The target is limonene-1,2-epoxide hydrolase from Mycobacteriaceae: MLGDEGEWVAGPPPIPVTHCAQEAVGLLEGFRANYDLTTIDVELLHIGMSNNVICTERVDHLIDSTGRRFISLPIAGIMRLADKPEADAVEVAYWRDYWDMRDFLDLPTA

We start from an 82-residue, three-helix minibinder: KSMKESLVLLVKQLIKEVEDLIKEVPNSQYAKNGKEVAEESKEFIENNKDKVDVEWYKKIYKLFIKLLWLMLNLALDYKKAQ

The two are predicted to dock like this:
Amino acid sequence: MLGDEGEWVAGPPPIPVTHCAQEAVGLLEGFRANYDLTTIDVELLHIGMSNNVICTERVDHLIDSTGRRFISLPIAGIMRLADKPEADAVEVAYWRDYWDMRDFLDLPTA
Amino acid sequence: KSMKESLVLLVKQLIKEVEDLIKEVPNSQYAKNGKEVAEESKEFIENNKDKVDVEWYKKIYKLFIKLLWLMLNLALDYKKAQ
Repeated sequence: MLGDEGEWVAGPPPIPVTHCAQEAVGLLEGFRANYDLTTIDVELLHIGMSNNVICTERVDHLIDSTGRRFISLPIAGIMRLADKPEADAVEVAYWRDYWDMRDFLDLPTA
Repeated sequence: KSMKESLVLLVKQLIKEVEDLIKEVPNSQYAKNGKEVAEESKEFIENNKDKVDVEWYKKIYKLFIKLLWLMLNLALDYKKAQ
């Protein structure tokens, strides 16, 4: 689904670009460890598409193990799909989420 | 492929990946929700074969994101069980 040739830009620097599912799992492992990220609730505001590209405006609500929404990220996203006809499949060739790192800098301290 | 056909195929592929991972890590905290969302997604696709309005695209995209999130967390739990 996310192929070996895919590119996922999950956020602005210093968030690393990932190129396969294993790297994406590694990024998730960091979010679980650093923020107790347990689940997400996606509020999809707008969706548009042009050819093989999907554009979205959404708010991603990040939720910890107590059920608290510890951050809500307004996001604009671009997702480009590609056919893999040899495998009779479709993959995400490119996925980039645009959001402001300052939303994480404003997290309350204990 | 049309965008509808691509999204349906993408979601079906992700359903299979989630279901396969649940077999490997049935005790994961994500296994129950993974099964529920996989079934919801199958039902949505089946019951909405002829729809292609904005609300259909919003729903299929949300299901895709939920399944992707579940797939990644199940994969992480699988990695930790090794």

The site is largely a hydrophobic surface of target strands, including L44, I47, I54, M79, V90 and W95, beside a helix bearing L28 and the charged E29 and R32. The binder's first helix lies against target I54 and V90, its second reaches target T38, and its third runs across the strands to the target helix. Every structure here is computed, and every binding outcome is a prediction from those models, not a measurement.

Each step makes substitutions in the baseline, the best binder so far.

## Step 1: F64Y and W69F

Problem: Are F64Y and W69F, both in the third helix, likely to harm binding?

Solution: No, they are likely beneficial. Binder Y64 still lies against target M79 and W95 but leaves M1. The smaller F69 keeps the tryptophan's partners, target L28, L37, T39 and I40, and adds T38. A compact ring may fit there better, though this step cannot separate the substitutions. Both enter the baseline.

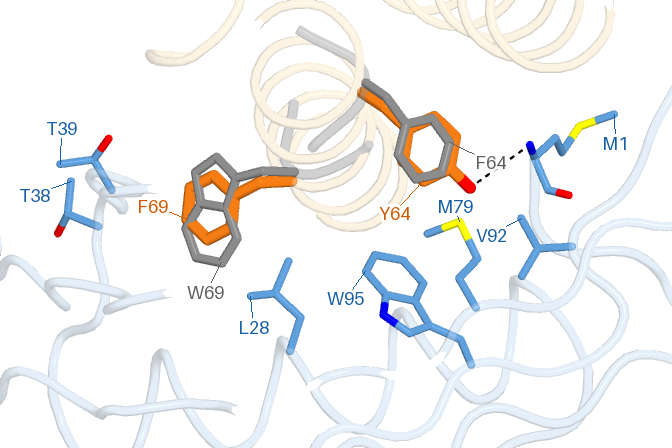
W69F and F64Y, old side chains gray and new ones orange, with target residues including L28, T38, M79 and W95 in blue. In every panel, a dashed line is a polar contact in that particular model; only those that persist from model to model count as bonds in the text.

## Step 2: Y64L and N73Y

Problem: Which label fits Y64L with N73Y: beneficial, detrimental or neutral?

Solution: Neutral, by prediction. Binder L64 holds target M79 but loses W95. Further along the third helix, Y73 stays against target L28, adds R32, and hydrogen-bonds to the backbone of L28 and L37. Gain and loss may cancel, and the baseline stands.

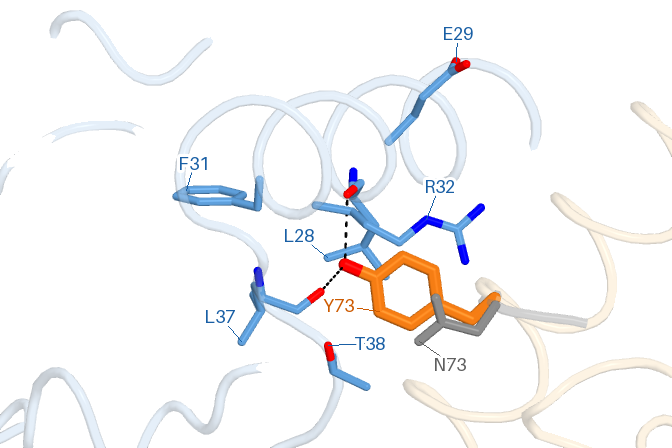
N73Y beside target L28, R32 and L37.

## Step 3: Y64W and L72I

Problem: Should we expect the Y64W, L72I variant to keep, gain or lose binding?

Solution: It is likely to lose a great deal. Binder W64 adds target V92, while I72 trades target W8 and A24 for V25 and L28. Binder Y30 also loses its hydrogen bond to the target backbone. The bulky indole, or a beta-branched isoleucine within the helix, may disturb how the binder sits. We keep neither.

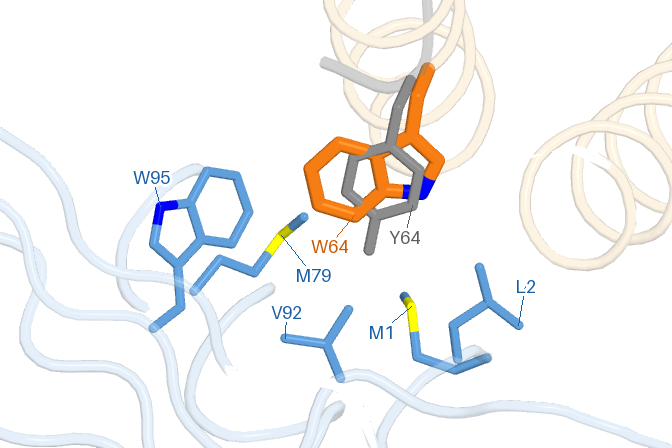
Y64W near target M79, V92 and W95.

## Step 4: Y30F and Y64F

Problem: Do Y30F and Y64F compromise binding?

Solution: No, predicted binding is intact. Without its hydroxyl, binder residue 30, in the second helix, cannot hydrogen-bond to the backbone of target T38, and rests against R32 and T38 instead. Binder F64 adds target V92. Packing may make up for the missing bond; the baseline is unchanged.

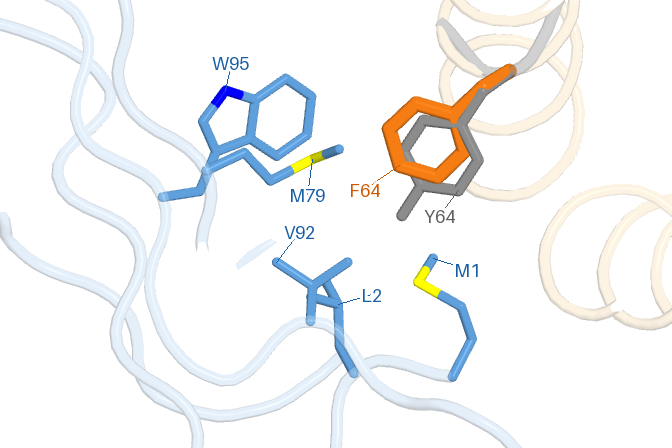
Y64F with target M79, V92 and W95.

## Step 5: V52D and Y64F

Problem: Do V52D and Y64F give better affinity than the baseline has?

Solution: No, predicted affinity is about equal, so neither is kept. Binder position 52 lies in a loop and makes no lasting target contact as either residue. F64 regains target M1 alongside M79 and W95. We can infer that the hydroxyl of Y64 contributes little.

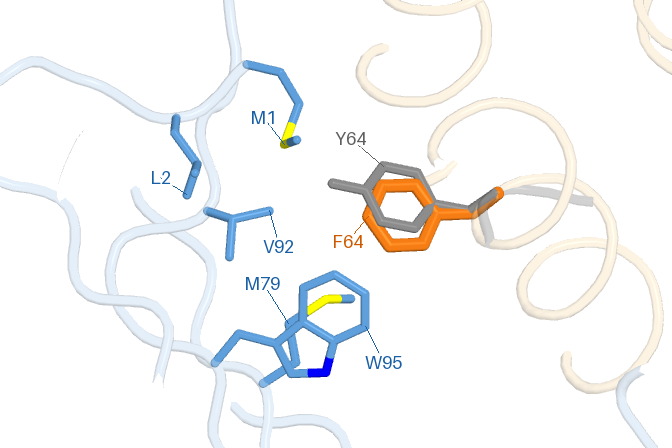
Y64F with target M1, M79 and W95.

## Step 6: L7M and A75T

Problem: Is L7M with A75T likely to hurt binding?

Solution: No, the pair is likely neutral. In the first helix, binder M7 covers target I54 as leucine does, one hydrophobic chain standing in for another. In the third, T75 firms up alanine's glancing contact with target V25, apparently to little effect. The baseline stays.

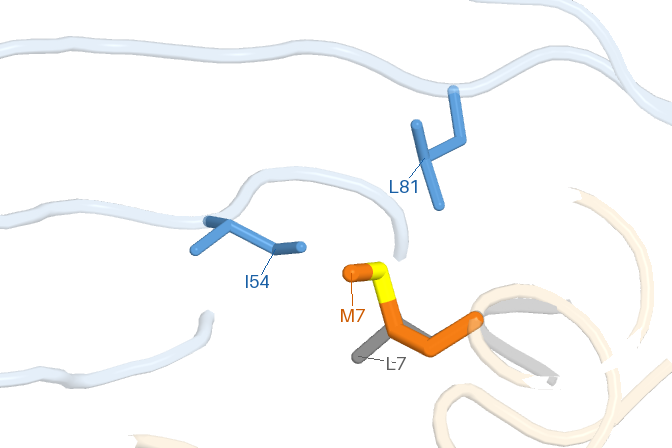
L7M beside target I54 and L81.

## Step 7: Y30F and N73E

Problem: Would you call Y30F with N73E beneficial, detrimental or neutral?

Solution: The prediction is neutral. Binder F30 again exchanges its hydrogen bond for packing, while E73 keeps target L28 and forms a salt bridge and a backbone hydrogen bond with R32. Pairing those charges may only repay the cost of stripping away their water. We adopt neither substitution.

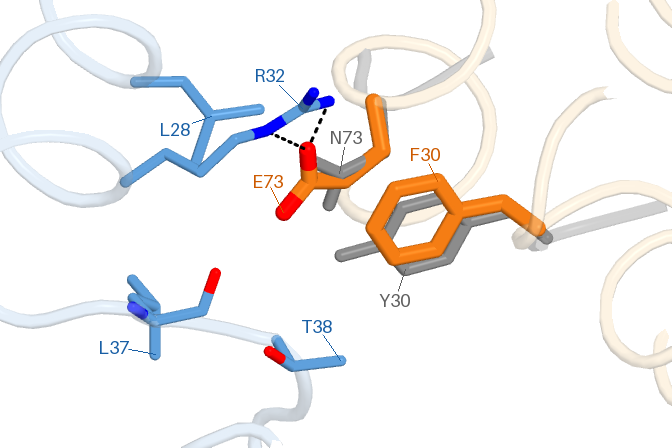
N73E and Y30F around target L28, R32 and T38.

## Step 8: Y64F and L68F

Problem: Is the Y64F, L68F variant expected to keep, gain or lose binding?

Solution: It is likely to keep it. Binder F64 adds target M1 and V92, and F68, a turn along the helix, reaches M1 and W8 as well as W95. However, binder L10 and E17 lose contacts, so the first helix may give up what the third gains. The baseline holds.

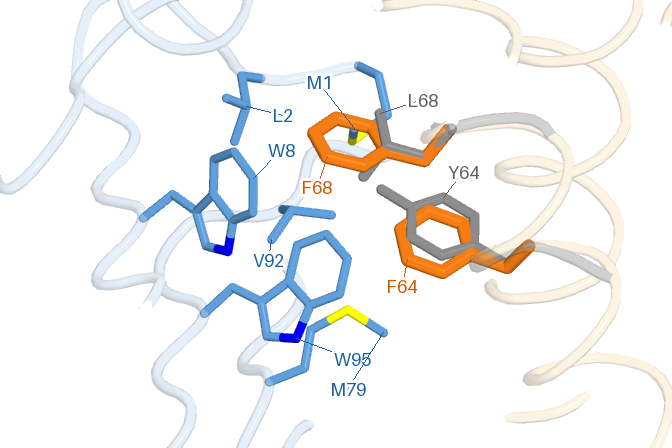
Y64F and L68F among target M1, W8, V92 and W95.

## Step 9: Q29E and Y57T

Problem: Tell me, does Q29E with Y57T compromise binding?

Solution: Yes, predicted binding suffers. Binder loop residue 29 only grazes the target before and after. T57, in the third helix, still meets target I47 and M49, but threonine offers much less surface than a tyrosine ring, and neighboring binder K58 loses its hydrogen bond to the backbone of target L45. Poorer coverage is a plausible cause, though the new charge could contribute. Both are dropped.

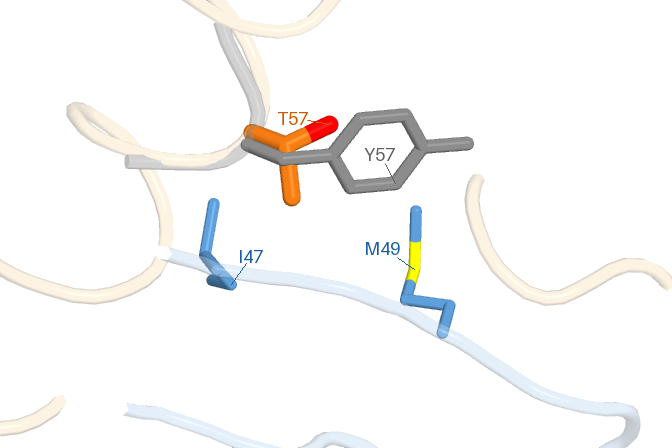
Y57T against target I47 and M49.

## Step 10: K62H and N73I

Problem: Does K62H with N73I improve on the baseline's affinity?

Solution: No, predicted affinity is poorer. Binder H62 keeps target V42 and adds hydrogen bonds to its backbone and to D41, while I73 touches target R32 as well as L28. These gains do not explain the decline. Elsewhere, binder Y30 loses its bond to target T38 and binder I65 leaves target R58, which may matter more. The baseline remains.

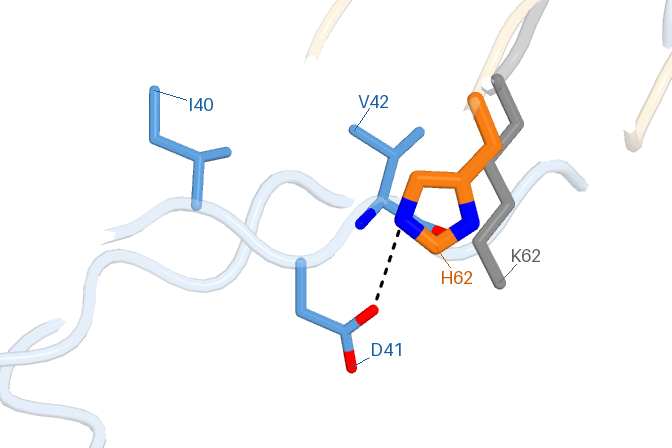
K62H beside target I40, D41 and V42.

## Step 11: L10K and L72M

Problem: Are L10K and L72M likely to be harmful?

Solution: Yes, likely harmful. Binder L10, in the first helix, nestles among target L81, V90, E91 and V92. Lysine gives up that packing for a salt bridge to target D4 and a hydrogen bond to the V90 backbone, probably a poor trade on a mostly nonpolar patch. Binder M72 also exchanges target W8 for V25, so the blame may be shared. Neither is kept.

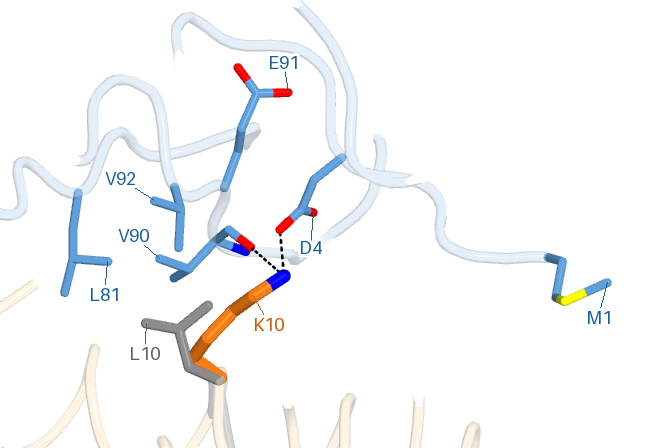
L10K with target D4, L81, V90 and V92.

## Step 12: S6E and L68F

Problem: Which is it for S6E with L68F: beneficial, detrimental or neutral?

Solution: Neutral, as modeled. In the first helix, binder E6 stays on target V90 but brings a negative charge near D83. A new salt bridge from binder K1 to that aspartate may offset the repulsion, as may the contact F68 adds with target W8. We retain the baseline.

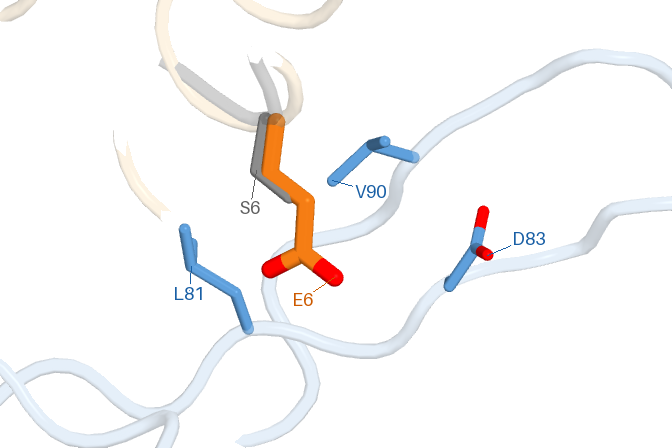
S6E near target L81, D83 and V90.

## Step 13: Q29E and Y61F

Problem: Would you expect Q29E with Y61F to keep, gain or lose binding?

Solution: The variant is likely to keep it. Binder E29 remains peripheral, and F61, in the third helix, preserves the tyrosine's packing with target L44, I47, I54, T56 and M79. This suggests that the ring does the work here and the hydroxyl is dispensable. The baseline is unchanged.

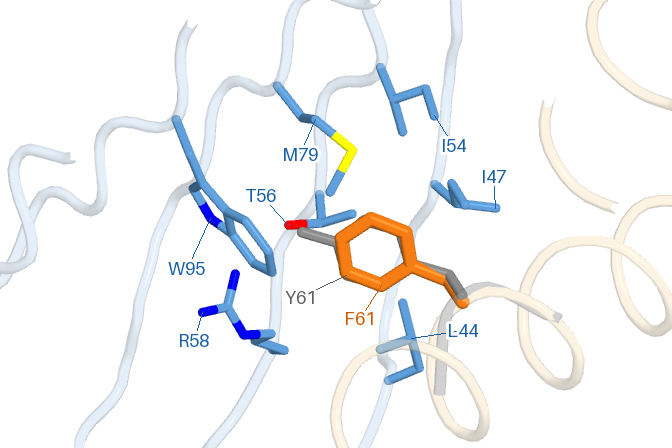
Y61F among target L44, I47, I54, T56 and M79.

## Step 14: L70F and N73M

Problem: Do L70F and N73M compromise binding?

Solution: They don't; they are predicted to strengthen it. Binder L70 has no lasting target contact, whereas F70 reaches target T39. M73 keeps target L28 and adds R32, perhaps because flexible methionine can lie along arginine's hydrocarbon stem. Binder Y30 also shifts its hydrogen bonding from target T38 to R32 and the L37 backbone. The credit belongs to the pair, and both join the baseline.

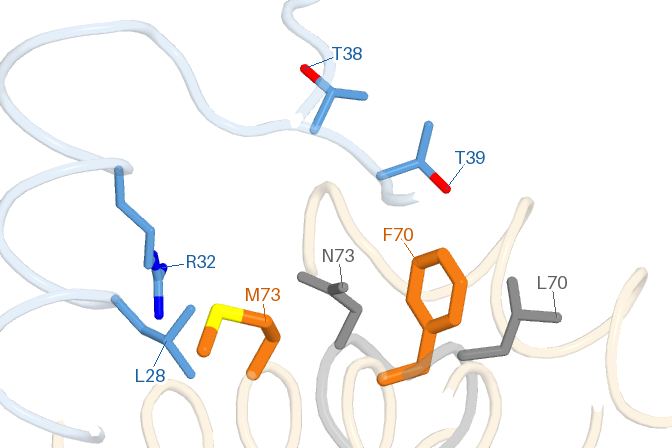
N73M and L70F with target L28, R32 and T39.

## Step 15: S6K and Y64F

Problem: Do S6K and Y64F give better affinity than this new baseline has?

Solution: No, computed affinity is about equal. Binder K6 settles against target L81 and V90, which serine now only brushes, and F64 adds target W95 to M79. Binder K1 leaves target V90, so one lysine may simply replace another. Neither substitution carries forward.

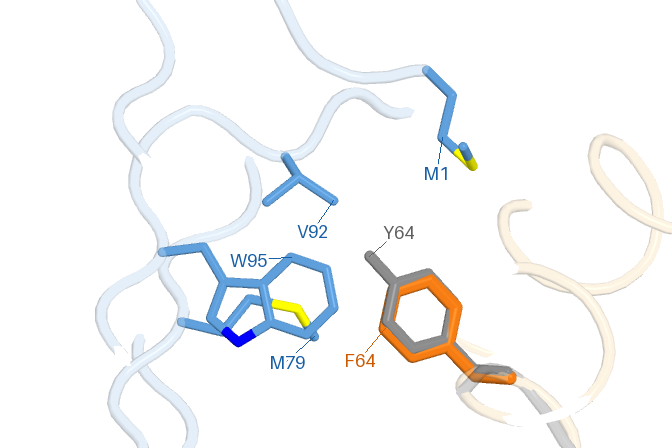
Y64F beside target M79, V92 and W95.

## Step 16: S6K and K66M

Problem: Is S6K with K66M likely to damage binding?

Solution: No, it is likely neutral. Binder K6 again takes over from K1 at target V90. In the third helix, M66 rests on target I40, which lysine hardly reaches. That hydrophobic contact may be too peripheral to matter, and the baseline stays.

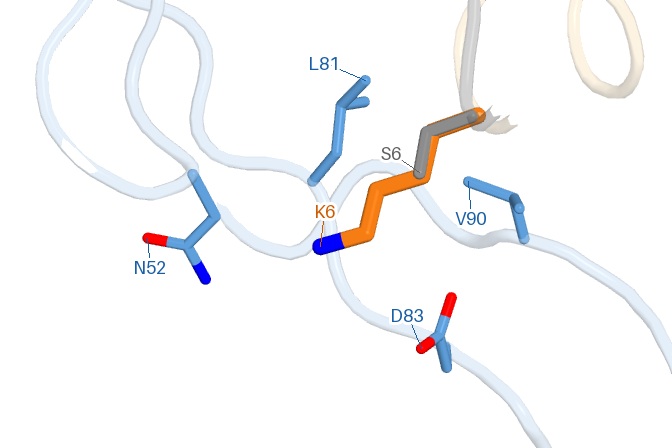
S6K near target L81, D83 and V90.

## Step 17: Y64R and K66R

Problem: How would you label Y64R with K66R: beneficial, detrimental or neutral?

Solution: Neutral, by prediction. Binder R64 keeps target M79, presumably through its aliphatic stem, and R66 skims target I40 and V42 as lysine does. Contacts around target R32 rearrange without evident cost. The baseline stands.

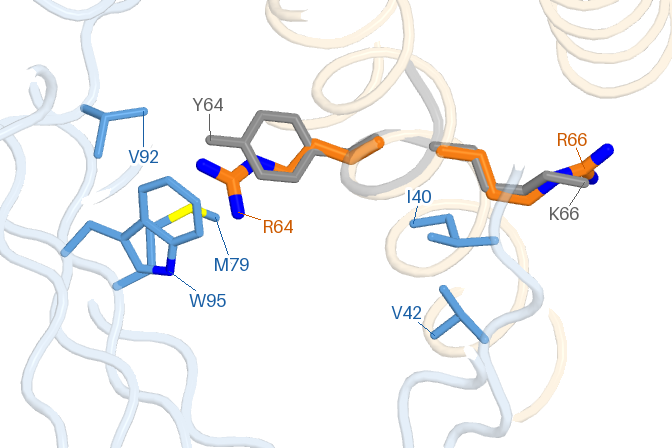
Y64R and K66R with target I40, V42 and M79.

## What this target wants

The best design overall carries F64Y, W69F, L70F and N73M, and is predicted to bind better than the start: KSMKESLVLLVKQLIKEVEDLIKEVPNSQYAKNGKEVAEESKEFIENNKDKVDVEWYKKIYKLYIKLLFFMLMLALDYKKAQ

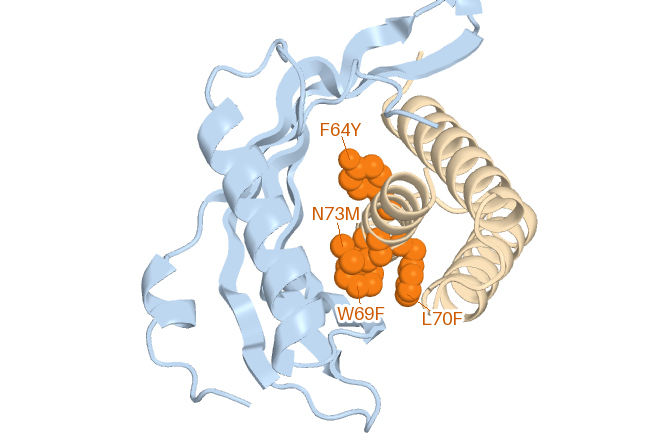
The final complex, with the target pale blue, the binder pale orange, and the side chains changed by F64Y, W69F, L70F and N73M as orange spheres.

The predictions favor a broad hydrophobic face on the binder's third helix. Aromatic rings at 57 and 61, with I65 and L68, cover the target strands. F69, introduced with Y64, and F70, introduced with M73, lie around target T39, while M73 spans target L28 and R32. On the binder's first helix, M3, L7, L9 and L10 supply nonpolar packing. Polar contacts complete the modeled interface: binder Y30 and D77 engage target R32, and binder K62 and K80 pair with target D41 and E29, respectively.

Binder position 64 appears permissive, since variants with phenylalanine, leucine or arginine there fare about as well as those with tyrosine. Extra hydrogen bonds, salt bridges or peripheral contacts do not reliably improve predicted binding.

The predictions most strongly disfavor tryptophan at 64 with isoleucine at 72. They also disfavor shrinking Y57 to threonine alongside Q29E, charging position 10 with lysine alongside L72M, and combining K62H with N73I. Each warning applies to the pair, because none of these substitutions is tested alone.